Substitutions in a minibinder against an actinomycete N-acetyltransferase

The target was an N-acetyltransferase from Actinomycetes: MAQDSADARVELNADKYRYELYVGDKLAGFAQYHDSGNRVVFTHSEVDEAFAGRGLGKVLAGGALDDAVAREKVIVPLCPFIAAYLRKNLDTYKGHIEAPPEGGRS

The starting design was a helical minibinder of 79 residues: SLERRREAVVEEIAAMMPPGQRERFRSGYRENLRAMENADRSFKVSPGADDFTSLMYEALQRSPAARAAALRLAWLLLQ

Here is the predicted structure of the unmutated complex.
């Protein structure tokens, strides 16, 4: 009755401002965010140690980012794990990533 | 270096916070980086890692300058 990573799914919990990673009935991790206009600002992610080493962090990141894309949001990755995932998957997500405004530098 | 540029922006954001929150913010950032560096093995929940979320939220609500700096930090994390 153990669940494996094939049973992993990502769900948006908008009331808690986080994407939740489930394996069966167990909450295995989450990616927290803030809404800021049309931006989703990812700040902190966790995968429970009991579920480590199974590639589930990538399932979480991919599910959260795909949902943000489906909702036509601009992704702001202040969570280093989400940022690292985006770096490795830029072709998929680059249309949803915003460069910072030009600084005051000359 | 890229790490030093990220840290400079983190310091810029911390400076916009009340003095009593600044080290909690810095530590939360560093714990989030450590978690990312170990993602293939585990995400450990460390005390203070979620302080980054709450303190960043407060800064973003208060300050257009913090919002601009947050975008720069995110961009540097993508490099």

The site centred on a largely nonpolar stretch of the target from Val76 to Leu86, flanked by strand residues such as Thr43 and His44 and by the loop from Ile97 to Pro100. The binder met it with helices 2, 3 and 4 and the loop after helix 2. All structures and effects reported here were predicted by a structural model and, though plausible, remain untested.

The first mutant carried tyrosine in place of Phe43, a binder loop residue lying against target Glu46, Val47 and Phe81. It was predicted to bind about as tightly as the starting design, which remained the baseline. The tyrosine hydrogen-bonded to the backbone of target Ser45 and Glu46 but left Val47 and Phe81, perhaps an even trade.

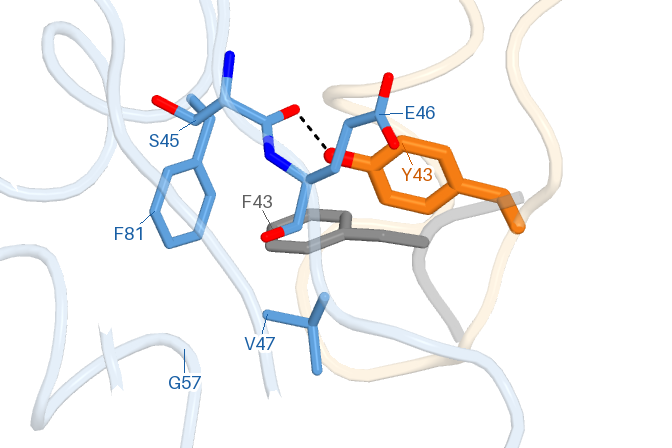
Tyrosine (orange) in place of Phe43 (gray), with target Ser45, Glu46, Val47 and Phe81 (blue). Dashes in these pictures mark polar contacts in a single prediction; some don't hold up in repeat predictions, and the text doesn't count them.

The next had methionine in place of Trp75, which rested on target Glu98, Ala99 and Pro100 from helix 4, and glutamate in place of Gln79, which grazed target Arg87. Weaker binding was predicted. Methionine reached only Pro100, and helix 4 lost contact with target Val76, though neither substitution could be blamed alone.

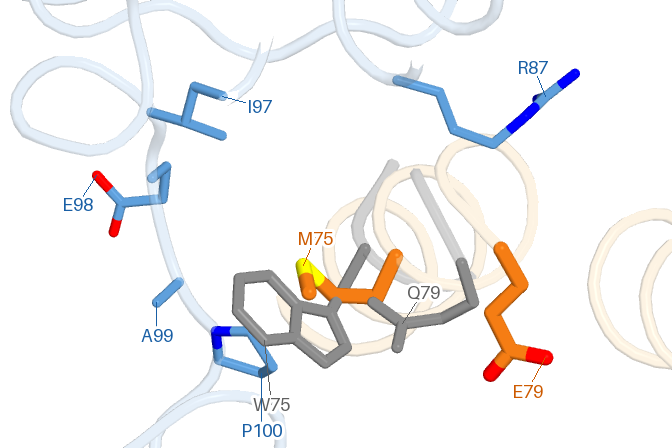
Methionine at 75 and glutamate at 79, with target Arg87 and Ile97 to Pro100.

Proline in place of Asp40, a loop residue at the fringe of the site, was paired with phenylalanine in place of Leu77, which touched target Leu78 and Pro80 from helix 4. The pair was predicted to stabilize the complex and became the baseline. Phe77 kept the leucine's partners, while Pro40 formed a backbone hydrogen bond with target Glu49. A stiffer loop or a broader nonpolar side chain could have been responsible.

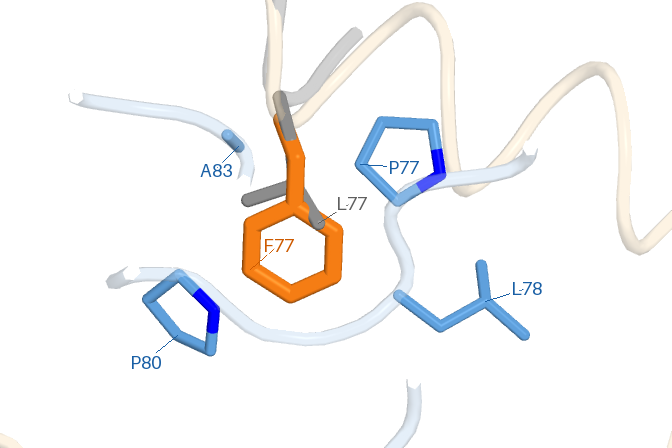
Phenylalanine in place of Leu77, with target Pro77, Leu78, Pro80 and Ala83.

Valine was then tried in place of Phe43, which now lay against target Leu27, Ala28 and Asp48. Predicted binding hardly changed, and the baseline stood. Valine found no steady partner, suggesting that the ring contributed little in this pose.

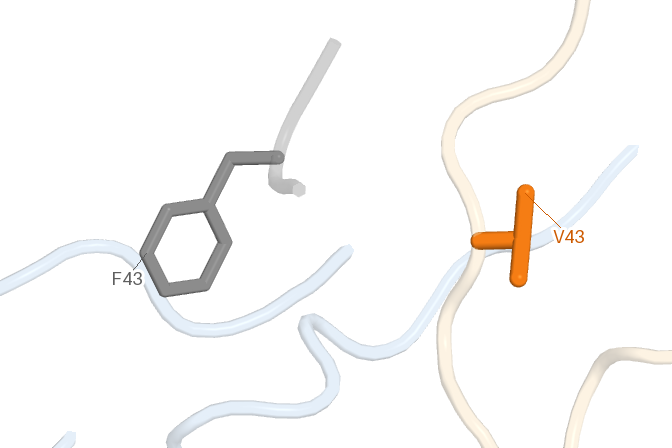
Valine in place of Phe43, with the earlier binder overlaid on the new pose and no target residue in range.

Another mutant combined histidine in place of Thr53, which hydrogen-bonded from helix 3 to target Thr43, with glutamate in place of Trp75, which covered target Ala99 and Pro100. It was expected to be a far weaker binder. No reliable pose emerged, so crowding at Thr43 and a charge against nonpolar surface were only possible explanations.

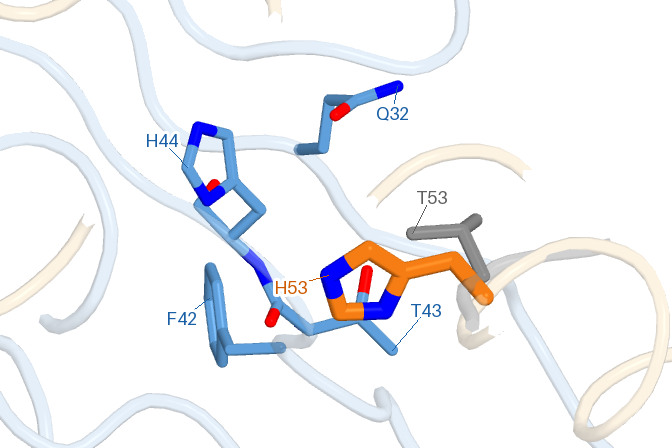
Histidine in place of Thr53, overlaid on the earlier pose, with target Gln32, Phe42, Thr43 and His44.

Tryptophan in place of Leu73 enlarged a helix 4 side chain that touched target Leu78. This was predicted to destabilize the complex. The ring still reached Leu78, but the binder shifted, losing the hydrogen bonds from its Asn32 to target Thr43 and His44 and the contact of its Leu33 with target Pro80. The indole was probably too bulky for the existing fit.

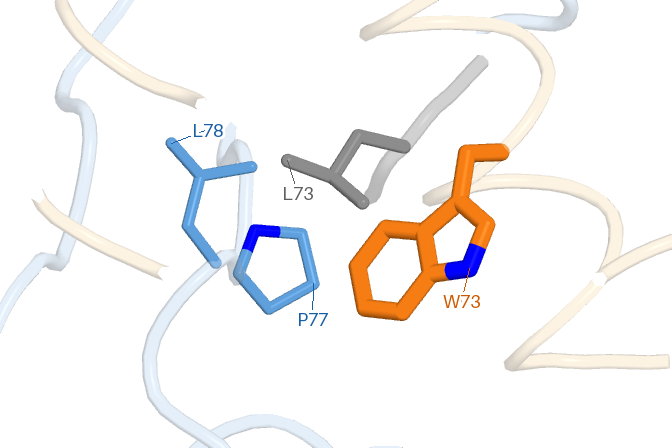
Tryptophan in place of Leu73, with target Pro77 and Leu78.

Tyrosine in place of Asn32, the helix 2 residue making those hydrogen bonds, came with glycine in place of Ser42, which brushed target Glu46 and Asp48. The mutant was predicted to bind much more weakly. Tyr32 lay on target Pro80 without either bond, and binder Phe52 left target Leu78. The large ring, a more flexible loop, or both may have disturbed the fit.

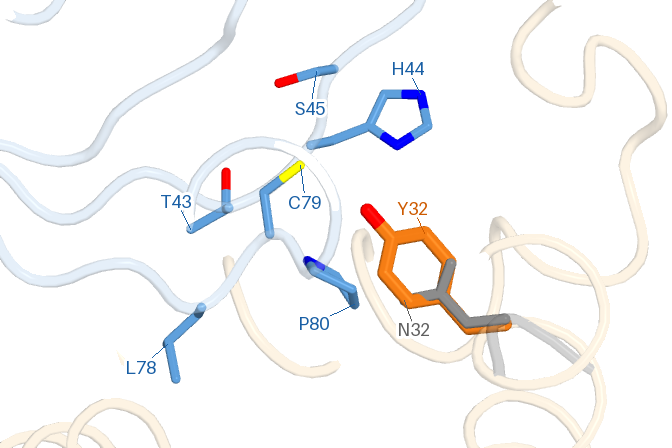
Tyrosine in place of Asn32, with the earlier binder overlaid on the new pose, near target Thr43, His44 and Pro80.

Isoleucine in place of Phe43 again altered the loop contact with target Leu27, Ala28 and Asp48. A weaker binder was expected from this change. Isoleucine retained only Asp48, but valine had lost more without penalty, so the contacts did not explain the result.

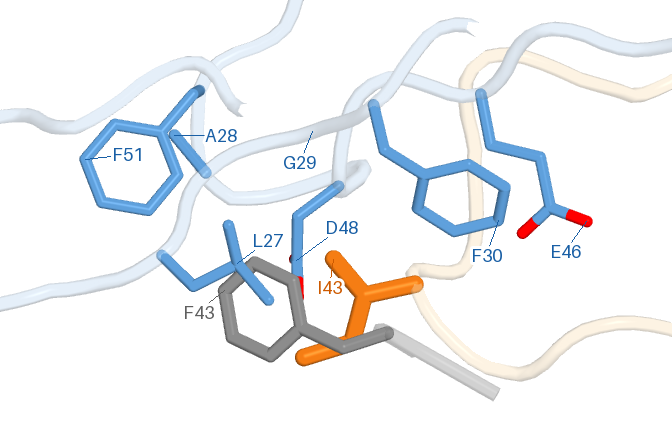
Isoleucine in place of Phe43, with target Leu27, Ala28, Phe30 and Asp48.

Proline in place of Arg41, which skirted target Glu49, was combined with tyrosine in place of the binder's Leu78, which sat among target Pro77, Ala83, Leu86 and Ile97. Together they were predicted to destabilize the complex. Tyrosine exchanged Pro77 and Ala83 for target Arg87 and Leu90, suggesting a poorer fit to this pocket, although the proline may also have mattered.

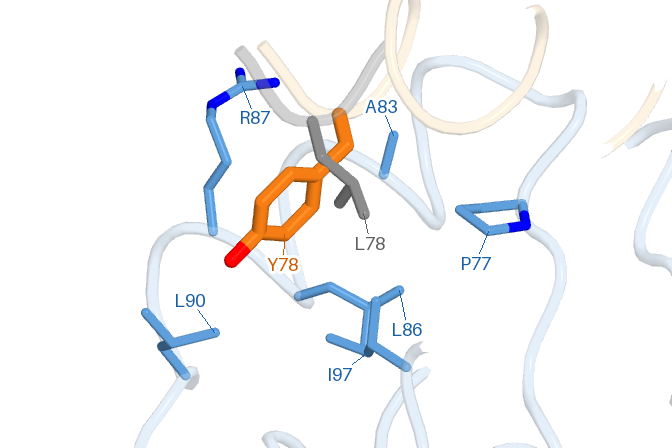
Tyrosine in place of binder Leu78, with target Pro77, Ala83, Leu86, Arg87, Leu90 and Ile97.

Aspartate in place of the peripheral Arg41 was next joined by glycine in place of Phe43, removing the ring from target Leu27, Ala28 and Asp48. The mutant was expected to bind about as well as the baseline and was not kept. Both new residues only skimmed the target, again implying that this part of the loop supplied little.

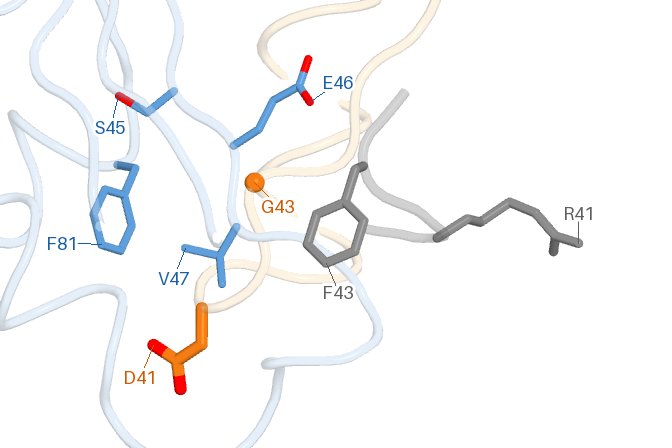
Aspartate at 41 and glycine at 43, with the earlier binder overlaid on the new pose, near target Ser45 to Val47 and Phe81.

On helix 4, arginine in place of Phe77, which covered target Leu78 and Pro80, accompanied methionine in place of the pocket residue Leu78. Binding was predicted to be far weaker. Methionine kept the pocket contacts, whereas arginine traded packing against target Leu78 for a hydrogen bond to its backbone, and binder Asn32 and Ala49 lost their contacts with target His44. A charge on a nonpolar patch was a plausible cause, though not an isolated one.

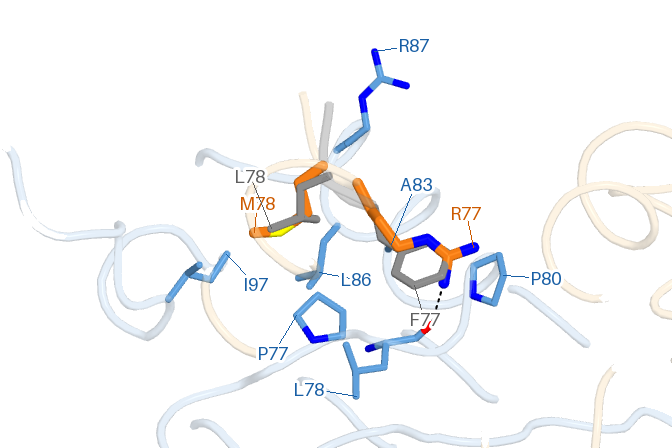
Arginine at 77 and methionine at 78, with target Leu78, Pro80, Ala83, Leu86 and Ile97.

Tyrosine in place of Phe43 was repeated on this baseline, where the ring met target Leu27, Ala28 and Asp48. The predicted stability of the complex was essentially unchanged, and phenylalanine stayed. Like valine, tyrosine made no persistent contact, consistent with a dispensable side chain.

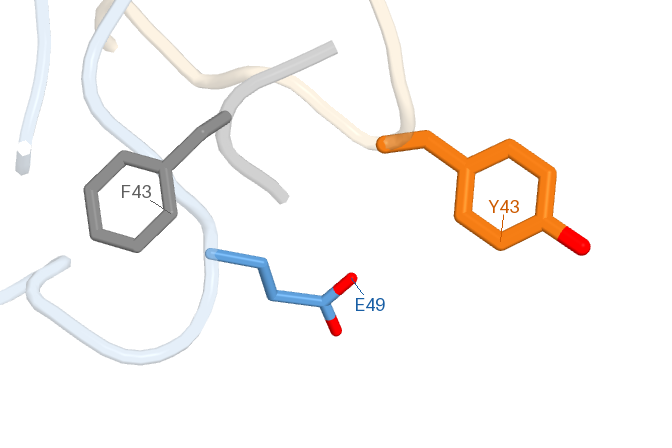
Tyrosine in place of Phe43, with the earlier binder overlaid on the new pose, near target Glu49.

A further mutant had valine in place of Asn32, the partner of target Thr43 and His44, and leucine in place of Phe77, over target Leu78 and Pro80. It was predicted to bind far more weakly. The binder shifted, with Val32 on Pro80 and Leu77 no longer reaching it. Losing the hydrogen bonds and the ring together may have left too little to compensate.

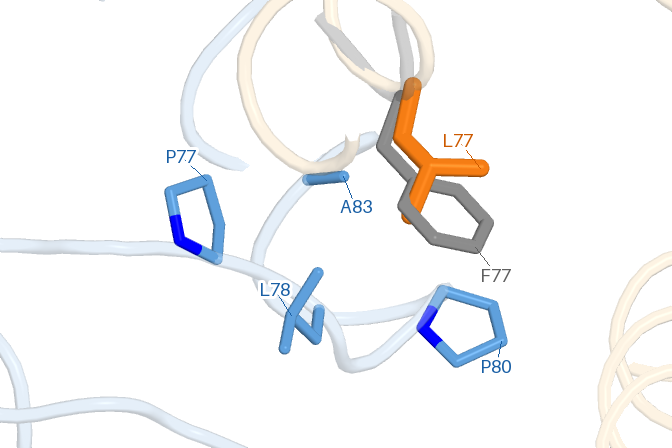
Leucine in place of Phe77, with target Pro77, Leu78, Pro80 and Ala83.

Valine in place of Ala74 added bulk where helix 4 met target Val76 and Pro77. This mutant was predicted to bind more tightly and became the baseline. Val74 touched only Pro77, but the pose moved, bringing binder Asn32 and Ala35 onto target Pro80 and binder Met36 onto target Ala83. Asn32 lost both hydrogen bonds, so they were evidently not essential, and the new helix 2 packing may have outweighed them.

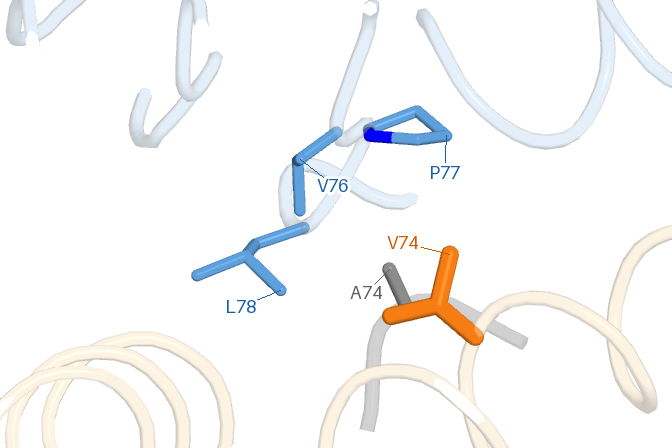
Valine in place of Ala74, with target Val76, Pro77 and Leu78.

Tyrosine in place of Phe43, now against target Ser45 to Val47 and Phe81, was paired with glutamate in place of binder Leu78, still in the pocket lined by target Leu86 and Ile97. The pair was predicted to destabilize the complex severely. The binder could not be placed with confidence. Since tyrosine had been neutral on earlier baselines, the cost of burying a carboxylate was the likelier cause.

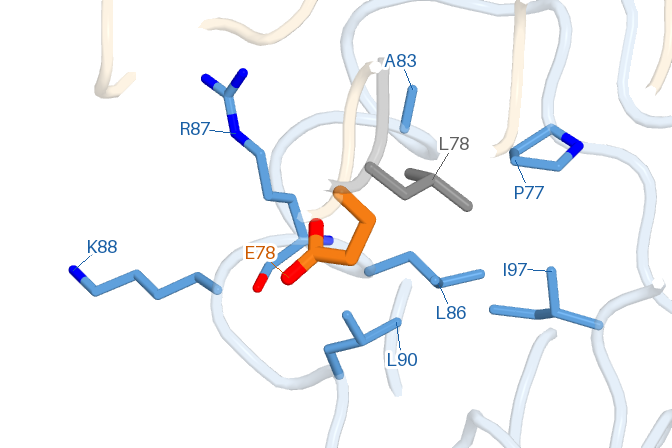
Glutamate in place of binder Leu78, overlaid on the earlier pose, with target Pro77, Ala83, Leu86, Arg87 and Ile97.

Histidine in place of Asn32, now resting on target Pro80, came with glutamine in place of Asp50, a helix 3 residue that grazed target His44. The mutant was expected to be a stronger binder, and both substitutions were carried forward. Each residue kept its predecessor's partner, so the contacts did not account for the gain, although a histidine ring can stack favorably on proline.

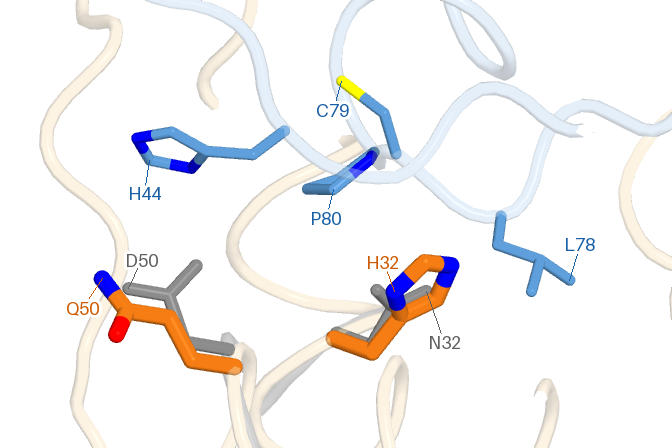
Histidine at 32 and glutamine at 50, with target His44 and Leu78 to Pro80.

In the loop, valine in place of Pro40, which touched target Phe81, was combined with tyrosine in place of Phe43, which touched target Ser45 to Val47, Gly57 and Phe81. No appreciable change in binding was predicted, and neither was retained. Val40 left Phe81, while Tyr43 gave up Ser45 and Glu46 but hydrogen-bonded to the Gly57 backbone, possibly offsetting the lost packing.

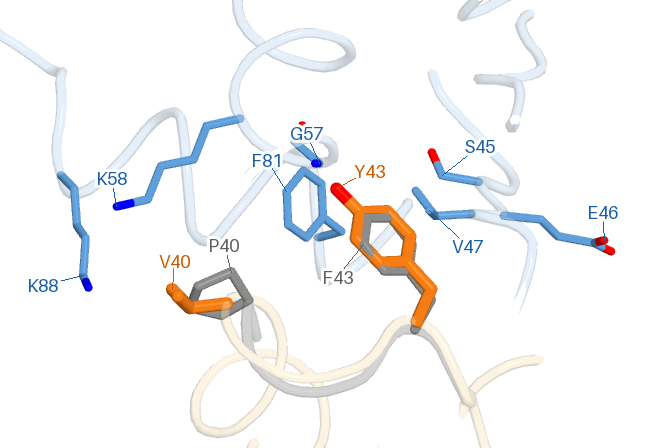
Valine at 40 and tyrosine at 43, with target Val47, Gly57, Phe81 and Lys88.

Methionine in place of Trp75, over target Ala99 and Pro100, was then tested alone. It was predicted to bind comparably, leaving the baseline intact. Methionine held only Pro100, but binder Leu71 moved from target Val76 to Glu98 and Pro100, perhaps compensating. The earlier loss with this methionine may therefore have reflected the accompanying Glu79 or the different baseline.

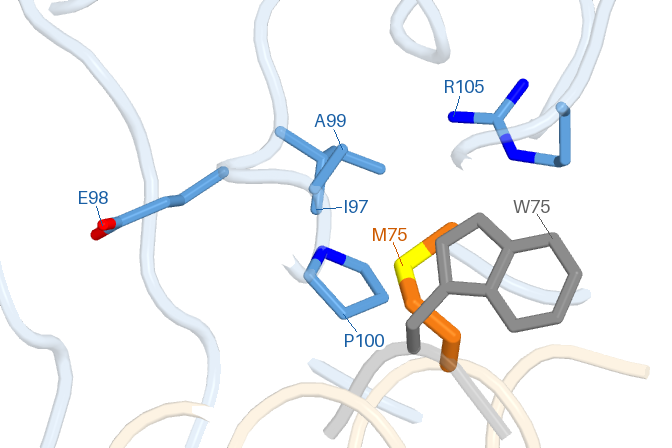
Methionine in place of Trp75, with target Ile97 to Pro100 and Arg105.

Alanine in place of Val45, a loop residue in slight contact with target Pro80, accompanied leucine in place of Val74, which lay on target Pro77. The complex was predicted to be about as stable as before, and the baseline was kept. Leu74 moved onto target Leu78 and binder Arg67 formed a salt bridge with target Glu98, which may have balanced the loss of helix 3 contacts with target Val41 and Leu78.

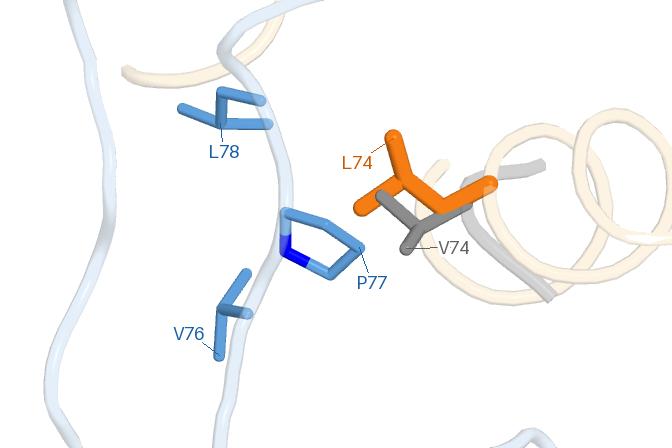
Leucine in place of Val74, with target Val76, Pro77 and Leu78.

The best design carried His32, Pro40, Gln50, Val74 and Phe77. It had a confidently modelled interface and was predicted to bind far more tightly than the starting design: SLERRREAVVEEIAAMMPPGQRERFRSGYREHLRAMENAPRSFKVSPGAQDFTSLMYEALQRSPAARAAALRLVWLFLQ

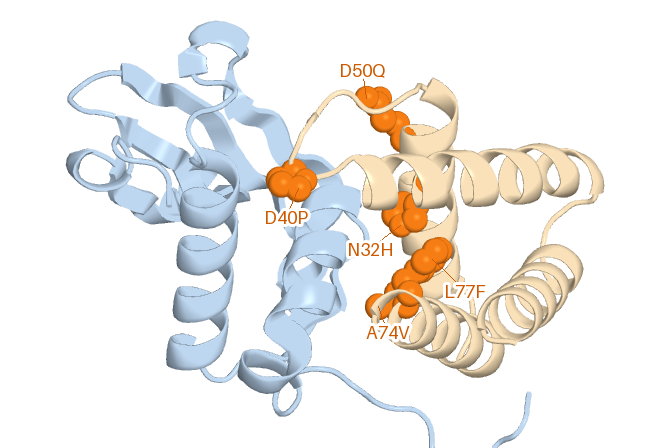
The final complex, with the target pale blue, the binder pale orange and the side chains that differ from the start as orange spheres.

Overall, the predictions favored a binder that covered the target's nonpolar stretch with closely fitting, uncharged side chains. On helix 4, this meant leucine at 78 in the pocket by target Pro77, Ala83 and Ile97, phenylalanine at 77, and valine at 74, the only substitution to give a gain on its own. Either tryptophan or methionine at 75 served against target Pro100. On helix 2, His32, Ala35 and Met36 gathered around target Pro80, while Thr53, Met56, Tyr57 and Leu60 of helix 3 covered target Leu78. The binder's loop, with Pro40 and Phe43 on target Phe81, was more permissive, although isoleucine at 43 was disfavored.

The predictions also argued against tryptophan at binder position 73. With less certainty, because each came with a second substitution, they disfavored charged residues at 75, 77 and 78, tyrosine at 78, histidine at 53, and tyrosine or valine at 32.